Scientist: Which surface does this nanobody cover on its target, small ribosomal subunit protein uS15 from Streptomyces avermitilis?

Target: MSLDAATKKQIITEFGTKEGDTGSPEVQVAMLSRRISDLTEHLKTHKHDHHSRRGLLILVGQRRRLLQYLAKKDIQRFRALVDRLGIRRGAAGAK

Starting binder: EVQLLESGGGEVQPGGSLRLSCAASGFILGIYPVSWYRQAPGKQREWVSTITFVGNTDYAESVKGRFTISRDNAKNTLYLQMSSLRAEDTAVYYCAKHGTPLPPGRRYEADYWGQGTLVTVKP

Predicted starting complex, target first:
């Protein structure tokens, strides 16, 4: 499920490391996190939508990879991002 | 401009229930930590509950098991379902938006506050 333009813009503004930053790990993880949240809510009322359930698992894996990459690159940025989003330690795939 | 408008307060008997709402405008509620606070007469404002960007929730010990925070991203609205209400829950309840993520230190400072809604639990 794709994000609308207003949500994308706000995420880029809040999570970007510089103006116009659309590609940093922080922005990408925030984008994935909102998509994961939206799919999770969708599946509460569409429990038999196995296509969307598979899509959710793919997004969770993508977010985990980015978080693991960030943890290796810059542990302080990783910790700040995890705290900022409220991601539980186990879901982040590092510490 | 950012605005937060609480509603749903009122008078209730001990053991009763109320559902508070906080309509948000000027920002997308579902990408920030948002919280409920309360202030009883003559006391400092105290934290009640928070819901994070990803939907994890946390509660002050005094309300665990009785209060539930939730949100509806489509309506841009934050909720507090209160049950098993007690006299000590009497307070003005405030909805708060937390700002951009802070450096490591694990604290969210509230940037914006609503005007509050009064909850009175009768003796």
């Amino acid at each position: 499920m794709s994000l609308d333009a207003a949500t994308k813009k706000q995420i880029i503004t809040e999570f970007g490391t510089k103006e116009g930053d659309t590609g940093s790990p922080e922005v990408q993880v925030a984008m994935l996190s909102r998509r994961i949240s939206d799919l999770t809510e969708h599946l509460k009322t569409h429990k038999h939508d196995h296509h969307s359930r598979r899509g959710l698992l793919i997004l969770v894996g993508q977010r985990r990879r980015l978080l693991q990459y960030l943890a290796k690159k810059d542990i302080q940025r990783f910790r700040a991002l995890v705290d900022r989003l409220g991601i539980r330690r186990g879901a982040a795939g590092a510490k | 401009e950012v605005q937060l408008l609480e509603s749903g307060g009122g008078e209730v008997q001990p053991g009763g229930s109320l559902r508070l709402s906080c309509a948000a405008s000027g920002f997308i509620l579902g990408i920030y930590p948002v919280s409920w606070y309360r202030q009883a007469p003559g006391k400092q404002r105290e934290w009640v509950s928070t819901i994070t960007f990803v939907g994890n929730t946390d509660y002050a010990e005094s309300v665990k098991g009785r209060f539930t925070i939730s949100r509806d991203n489509a309506k841009n609205t934050l909720y507090l379902q209160m049950s098993s209400l007690r006299a000590e829950d009497t307070a003005v309840y405030y909805c708060a938006k937390h700002g951009t993520p802070l450096p490591p230190g694990r604290r969210y400072e509230a940037d914006y506050w609503g005007q509050g809604t009064l909850v009175t639990v009768k003796p």

Colleague: It covers several helices and an adjoining loop. All structures and outcomes here are computed, not measured. Numbering runs sequentially along each chain, without an antibody scheme.

Scientist: Take Y to I at position 32 and Y to A at position 108. In the binder's CDR1, Y32 packs against and hydrogen-bonds to target Q10 and E14; Y108, in CDR3, has no steady contact. What happens to binding?

Colleague: Predicted binding is about unchanged, so the start remains the running best. I32 touches only target E14, suggesting those hydrogen bonds are dispensable.

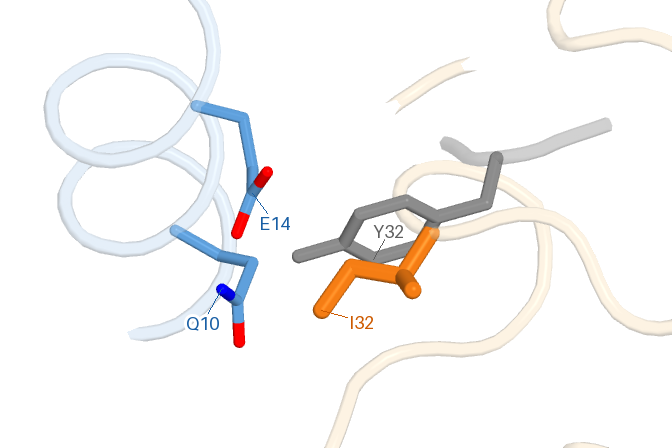
Y to I at position 32, with the old side chain gray, the new orange, and target Q10 and E14 blue. Throughout, dashed lines are the polar contacts of just the one model drawn; only those that persist from model to model count as bonds in the text.

Scientist: Does I to V at position 28, with E to Y at position 109, enhance binding? CDR1's I28 rests against target T7 and Q10; CDR3's E109 has no regular partner.

Colleague: Yes, predicted binding improves, and both mutations carry forward. V28 keeps that packing and adds a backbone hydrogen bond to target Q10, while Y109 stays unengaged. The smaller valine may seat the loop better, though neither mutation is isolated.

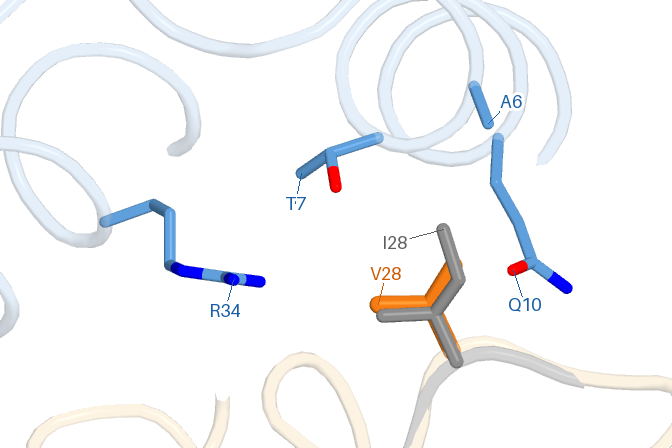
I to V at position 28, beside target T7 and Q10.

Scientist: Classify T to R at position 52 with V to I at position 54, in CDR2. Both old residues hydrogen-bond to target L85's backbone and touch G86; V54 also packs against target L85 and I87.

Colleague: Strongly affinity-reducing, by prediction. No reliable pose emerges, but larger side chains may crowd this close backbone approach.

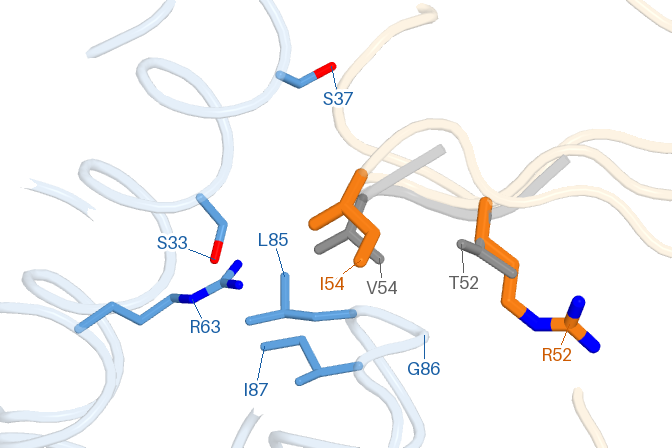
T to R at position 52 and V to I at position 54, near target L85, G86 and I87.

Scientist: Should I expect Y to F at position 32 to leave binding intact, given tyrosine's hydrogen bonds to target Q10 and E14?

Colleague: Expect a change for the better; this becomes the running best. F32 keeps the packing without those bonds, and binder N56 gains a hydrogen bond to target R88. The ring apparently matters more than its hydroxyl.

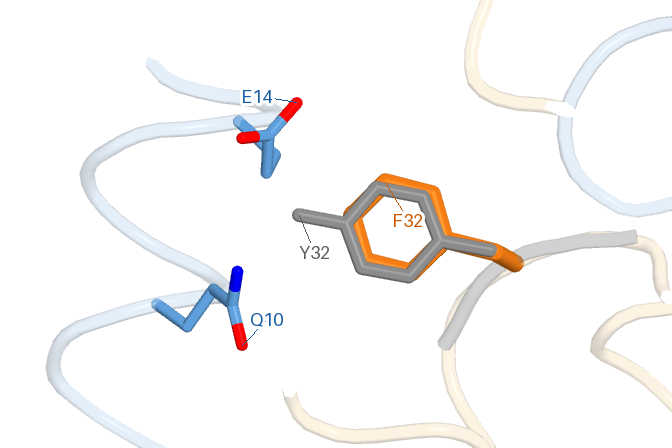
Y to F at position 32, beside target Q10 and E14.

Scientist: Explain the effect of F to Y at position 32, V to M at position 34 and L to H at position 102. Of the old residues, only F32 steadily touches the target, at Q10 and E14.

Colleague: They impair predicted binding. Y32 regains its hydrogen bonds, but binder N56 loses target R88. Restoring the hydroxyl may explain this, since M34 and H102 make no lasting contact.

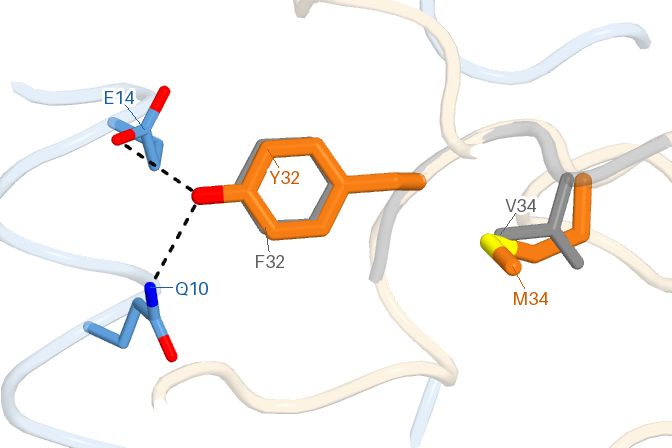
F to Y at position 32 and V to M at position 34, with target Q10 and E14.

Scientist: Does V to Q at position 28, with F to Q at position 32, enhance binding? Together the old residues cover target T7, Q10 and E14.

Colleague: No, predicted binding falls sharply, with no dependable pose. Flexible, polar glutamines may be poor substitutes for nonpolar packing.

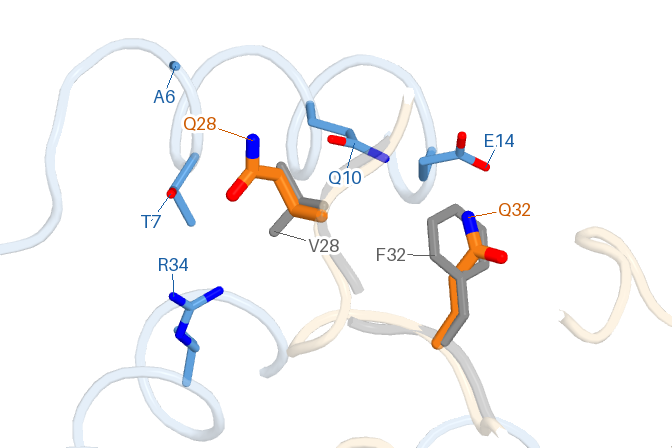
V to Q at position 28 and F to Q at position 32, near target T7, Q10 and E14.

Scientist: Classify V to I at position 28, T to V at position 52 and F to T at position 53. V28 meets target T7 and Q10, T52 meets target G86, and CDR2's F53 nestles among target F15, A30, S33, R34 and L85.

Colleague: Heavily affinity-reducing in the prediction. The candidate's placement is uncertain; threonine is plausibly too small for that largely nonpolar pocket, though the other mutations could contribute.

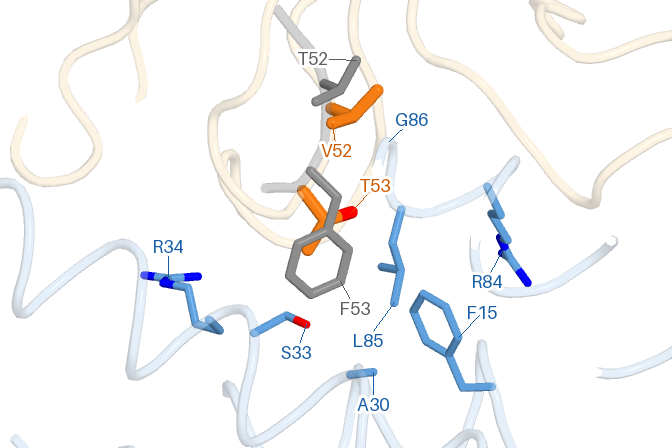
F to T at position 53 and T to V at position 52, near target F15, L85 and G86.

Scientist: Would F to Y at position 53, with P to L at position 101, change binding? F53 fills that pocket, and CDR3's P101 leans on target R84.

Colleague: Expect it to be much worse. Y53 keeps the pocket contacts and hydrogen-bonds to target A30's backbone. L101 only grazes target R84, binder T100 gains target E14 and R84, and binder N56 loses target R88. Burying a hydroxyl or losing proline's rigidity may outweigh the gains.

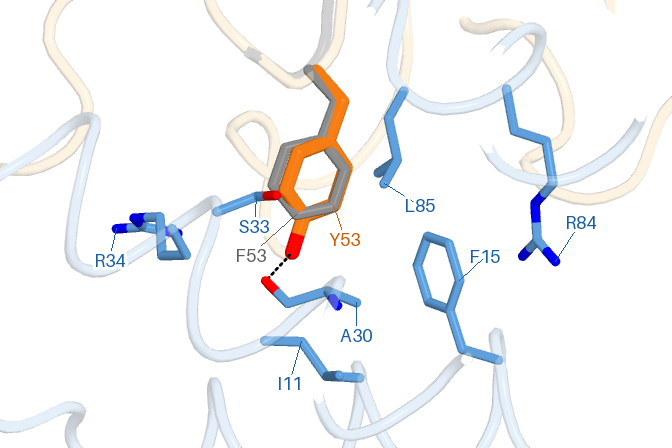
F to Y at position 53, among target F15, A30 and L85.

Scientist: What do V to S at position 28 and V to N at position 54 do? The first valine contacts target T7 and Q10, the second target L85 through I87.

Colleague: They severely impair modelled binding, leaving no trustworthy pose. Both replace nonpolar surface with polar groups, which probably weakens packing.

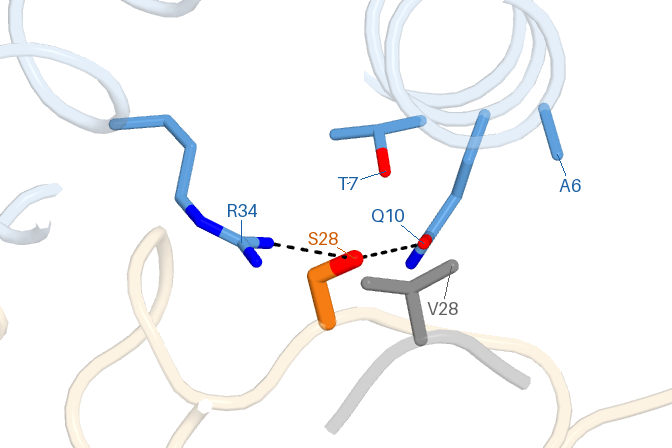
V to S at position 28, beside target T7 and Q10.

Scientist: Does F to H at position 32, with F to M at position 53, enhance binding? One ring lies against target Q10 and E14, the other in the pocket.

Colleague: No, predicted binding drops greatly. On the target, H32 loses Q10, M53 loses S33, and binder N56 loses R88. Both replacements may fill their sites less completely.

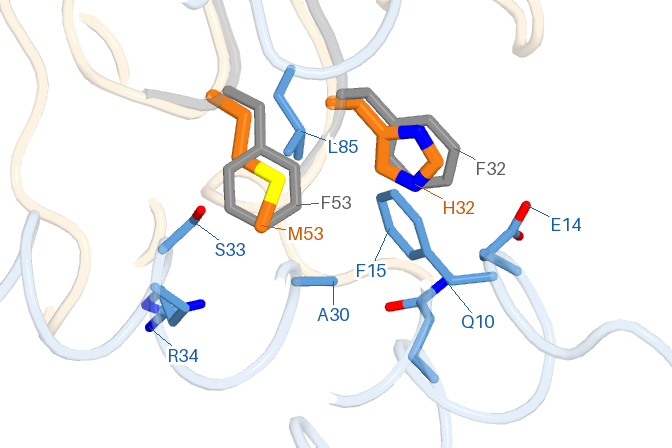
F to H at position 32 and F to M at position 53, with target Q10, E14, F15 and S33.

Scientist: Classify F to Y at position 32, L to H at position 102 and P to T at position 103. F32 touches target Q10 and E14; the two CDR3 residues lack steady partners.

Colleague: Affinity-enhancing, as computed, and all three carry forward. Y32 recovers its hydrogen bonds, binder H102 and T100 hydrogen-bond to target R84, and binder P104 reaches target R79. T103 makes no steady contact, but since the other two mutations fare worse alongside M34, replacing this proline may let CDR3 settle differently.

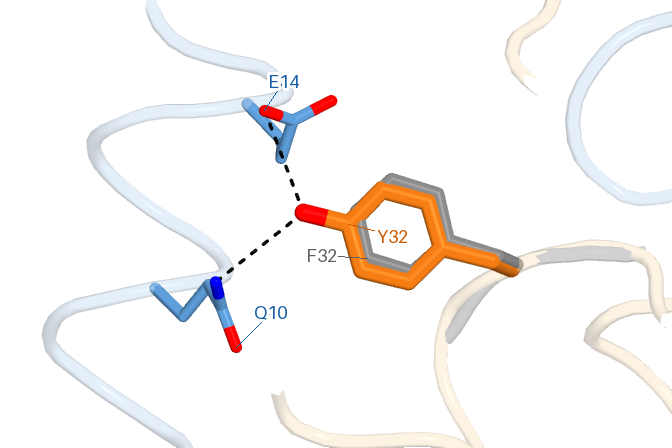
F to Y at position 32, beside target Q10 and E14.

Scientist: Should binding stay intact with F to M at position 53 and H to L at position 102? F53 occupies the pocket, and H102 bonds to target R84.

Colleague: Expect a large change for the worse. M53 misses target S33 and R34, L102 disengages, and binder Y32 loses packing against target Q10. Binder N73 gains a hydrogen bond to target D38, apparently too little compensation.

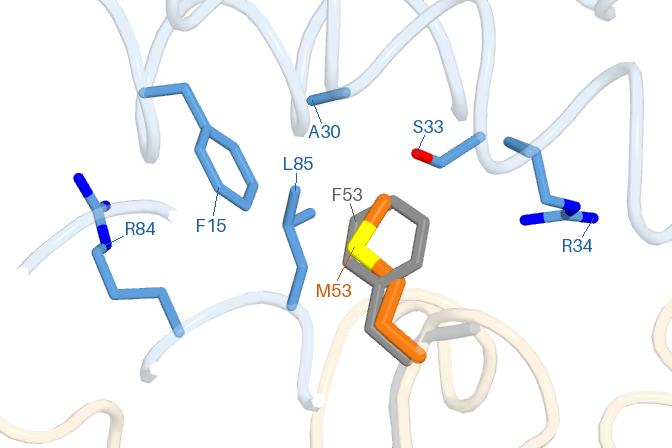
F to M at position 53, among target F15, S33, R34 and L85.

Scientist: Explain Y to Q at position 32 alone, replacing the tyrosine that packs and bonds with target Q10 and E14.

Colleague: It greatly impairs predicted binding. Q32 hardly reaches either, and binder P104 loses target R79. Since phenylalanine and isoleucine are tolerated, this position seems to need nonpolar bulk.

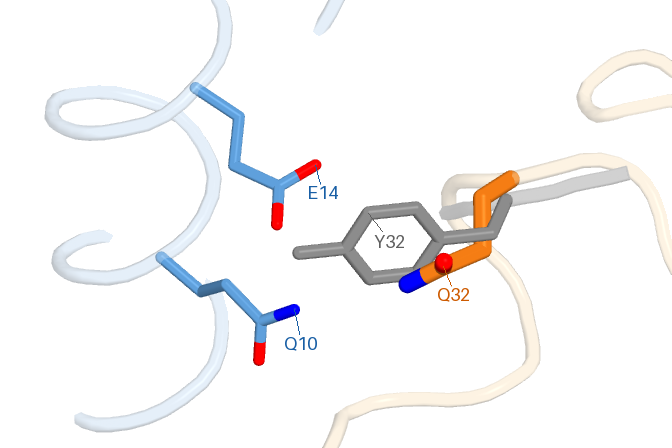
Y to Q at position 32, beside target Q10 and E14.

Scientist: Does V to M at position 34, with N to H at position 56, enhance binding? CDR1's V34 has no steady contact; CDR2's N56 hydrogen-bonds to target G86's backbone.

Colleague: Yes, predicted binding improves, making this the running best. H56 bonds to the backbones of target G86 and I87 and packs against I87 and R89, while binder Y37 and Y108 gain contacts with target A94. Histidine's polar ring plausibly suits this loop, though M34, still without contact, could help indirectly.

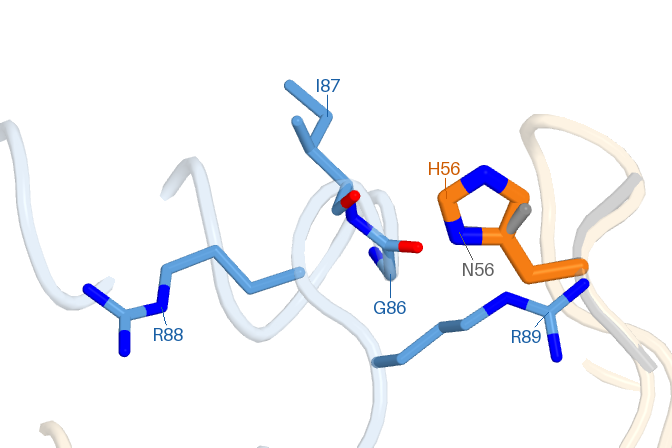
N to H at position 56, along target G86 through R89.

Scientist: Classify V to I at position 28, F to I at position 53 and Y to F at position 108. V28 meets target T7 and Q10, and F53 the pocket. Y108 now bonds to the backbones of target D83 and G93 and lies against G93 and A94.

Colleague: Predicted to be sharply affinity-reducing. I28 preserves its contacts, but I53 retains only target L85, and F108 shifts to target D83 and R84 without hydrogen bonds. Binder Y32, Y37 and W47 lose contacts too, though N73 gains target D38. An underfilled pocket and a loosened target tail are likely causes.

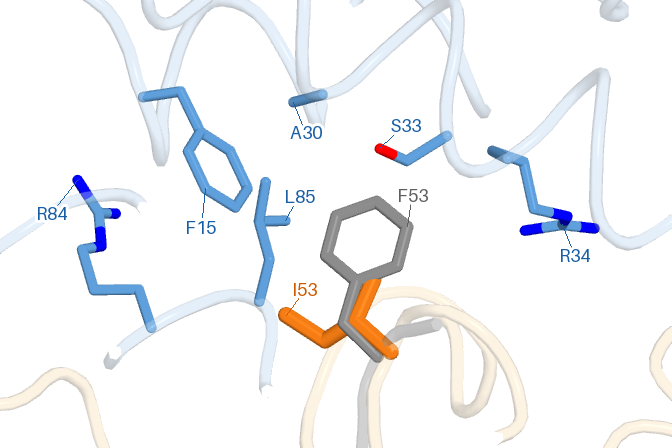
F to I at position 53, among target F15, A30 and L85.

Scientist: Should I expect a change from Y to K at position 32, F to T at position 53 and P to N at position 101? Y32 holds target Q10 and E14, F53 fills the pocket, and P101 now just brushes target R84.

Colleague: Yes, predicted binding is far worse. No pose is convincing, so losing both aromatic rings is only a probable explanation.

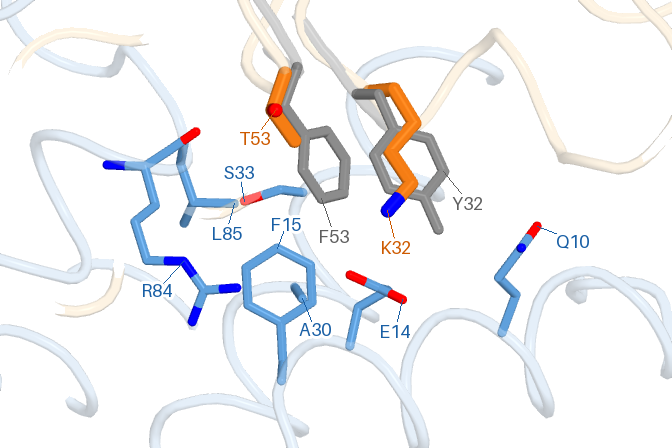
Y to K at position 32 and F to T at position 53, laid onto the earlier design's pose near target Q10, E14 and F15.

Scientist: What does P to S at position 104 do? This CDR3 proline sits against target Q76, R79 and A80.

Colleague: It strongly impairs computed binding. S104 merely skims target D83. Binder P101 regains target R84, but Y37, W47 and H56 each lose a contact with the target's tail. Proline probably both packs against the helix and braces CDR3.

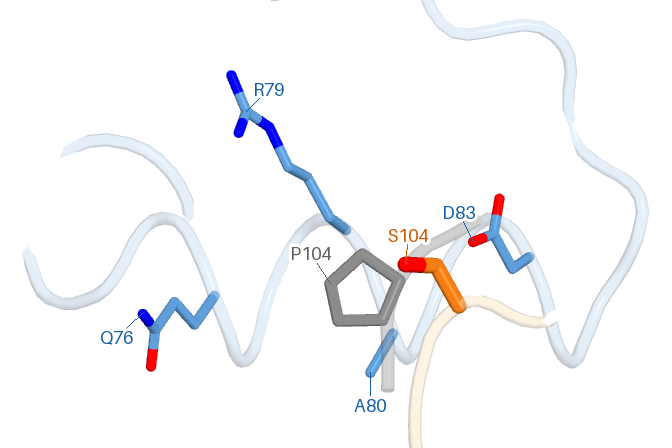
P to S at position 104, beside target Q76, R79, A80 and D83.

Scientist: Which candidate is best overall?

Colleague: The one carrying V28, M34, H56, H102, T103 and Y109, predicted to bind far better than the start, with a confidently modelled interface.

Its sequence: EVQLLESGGGEVQPGGSLRLSCAASGFVLGIYPMSWYRQAPGKQREWVSTITFVGHTDYAESVKGRFTISRDNAKNTLYLQMSSLRAEDTAVYYCAKHGTPHTPGRRYYADYWGQGTLVTVKP

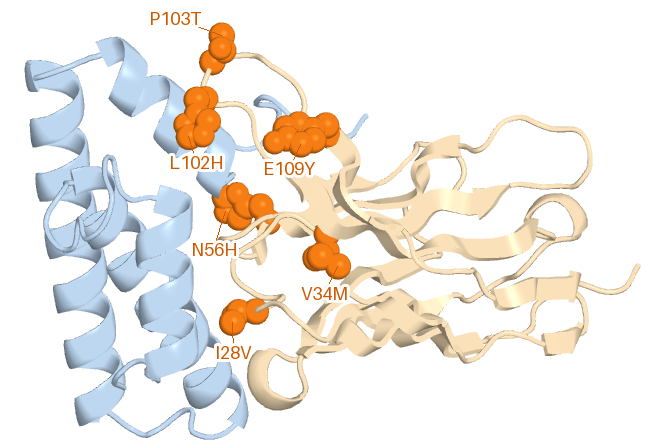
The whole final complex, target pale blue and binder pale orange, with side chains that differ from the start as orange spheres.

Scientist: So what does this target want from a binder?

Colleague: The predictions favor phenylalanine at binder position 53, in the pocket between target F15, A30 and L85; every replacement fares far worse, though always alongside other mutations. Against the target's first helix, they favor compact, nonpolar V28 and phenylalanine or tyrosine at 32. Along its loop and tail, they favor small T52 and V54, with H56 and Y108 offering rings that also bond to backbone. In CDR3, they favor polar T100 and H102 beside target R84, and rigid P104 against the same helix. The clearest things to avoid are glutamine at 32 and serine at 104; combined mutations also argue against polar residues at 28 or 54 and extra bulk at 52 and 54.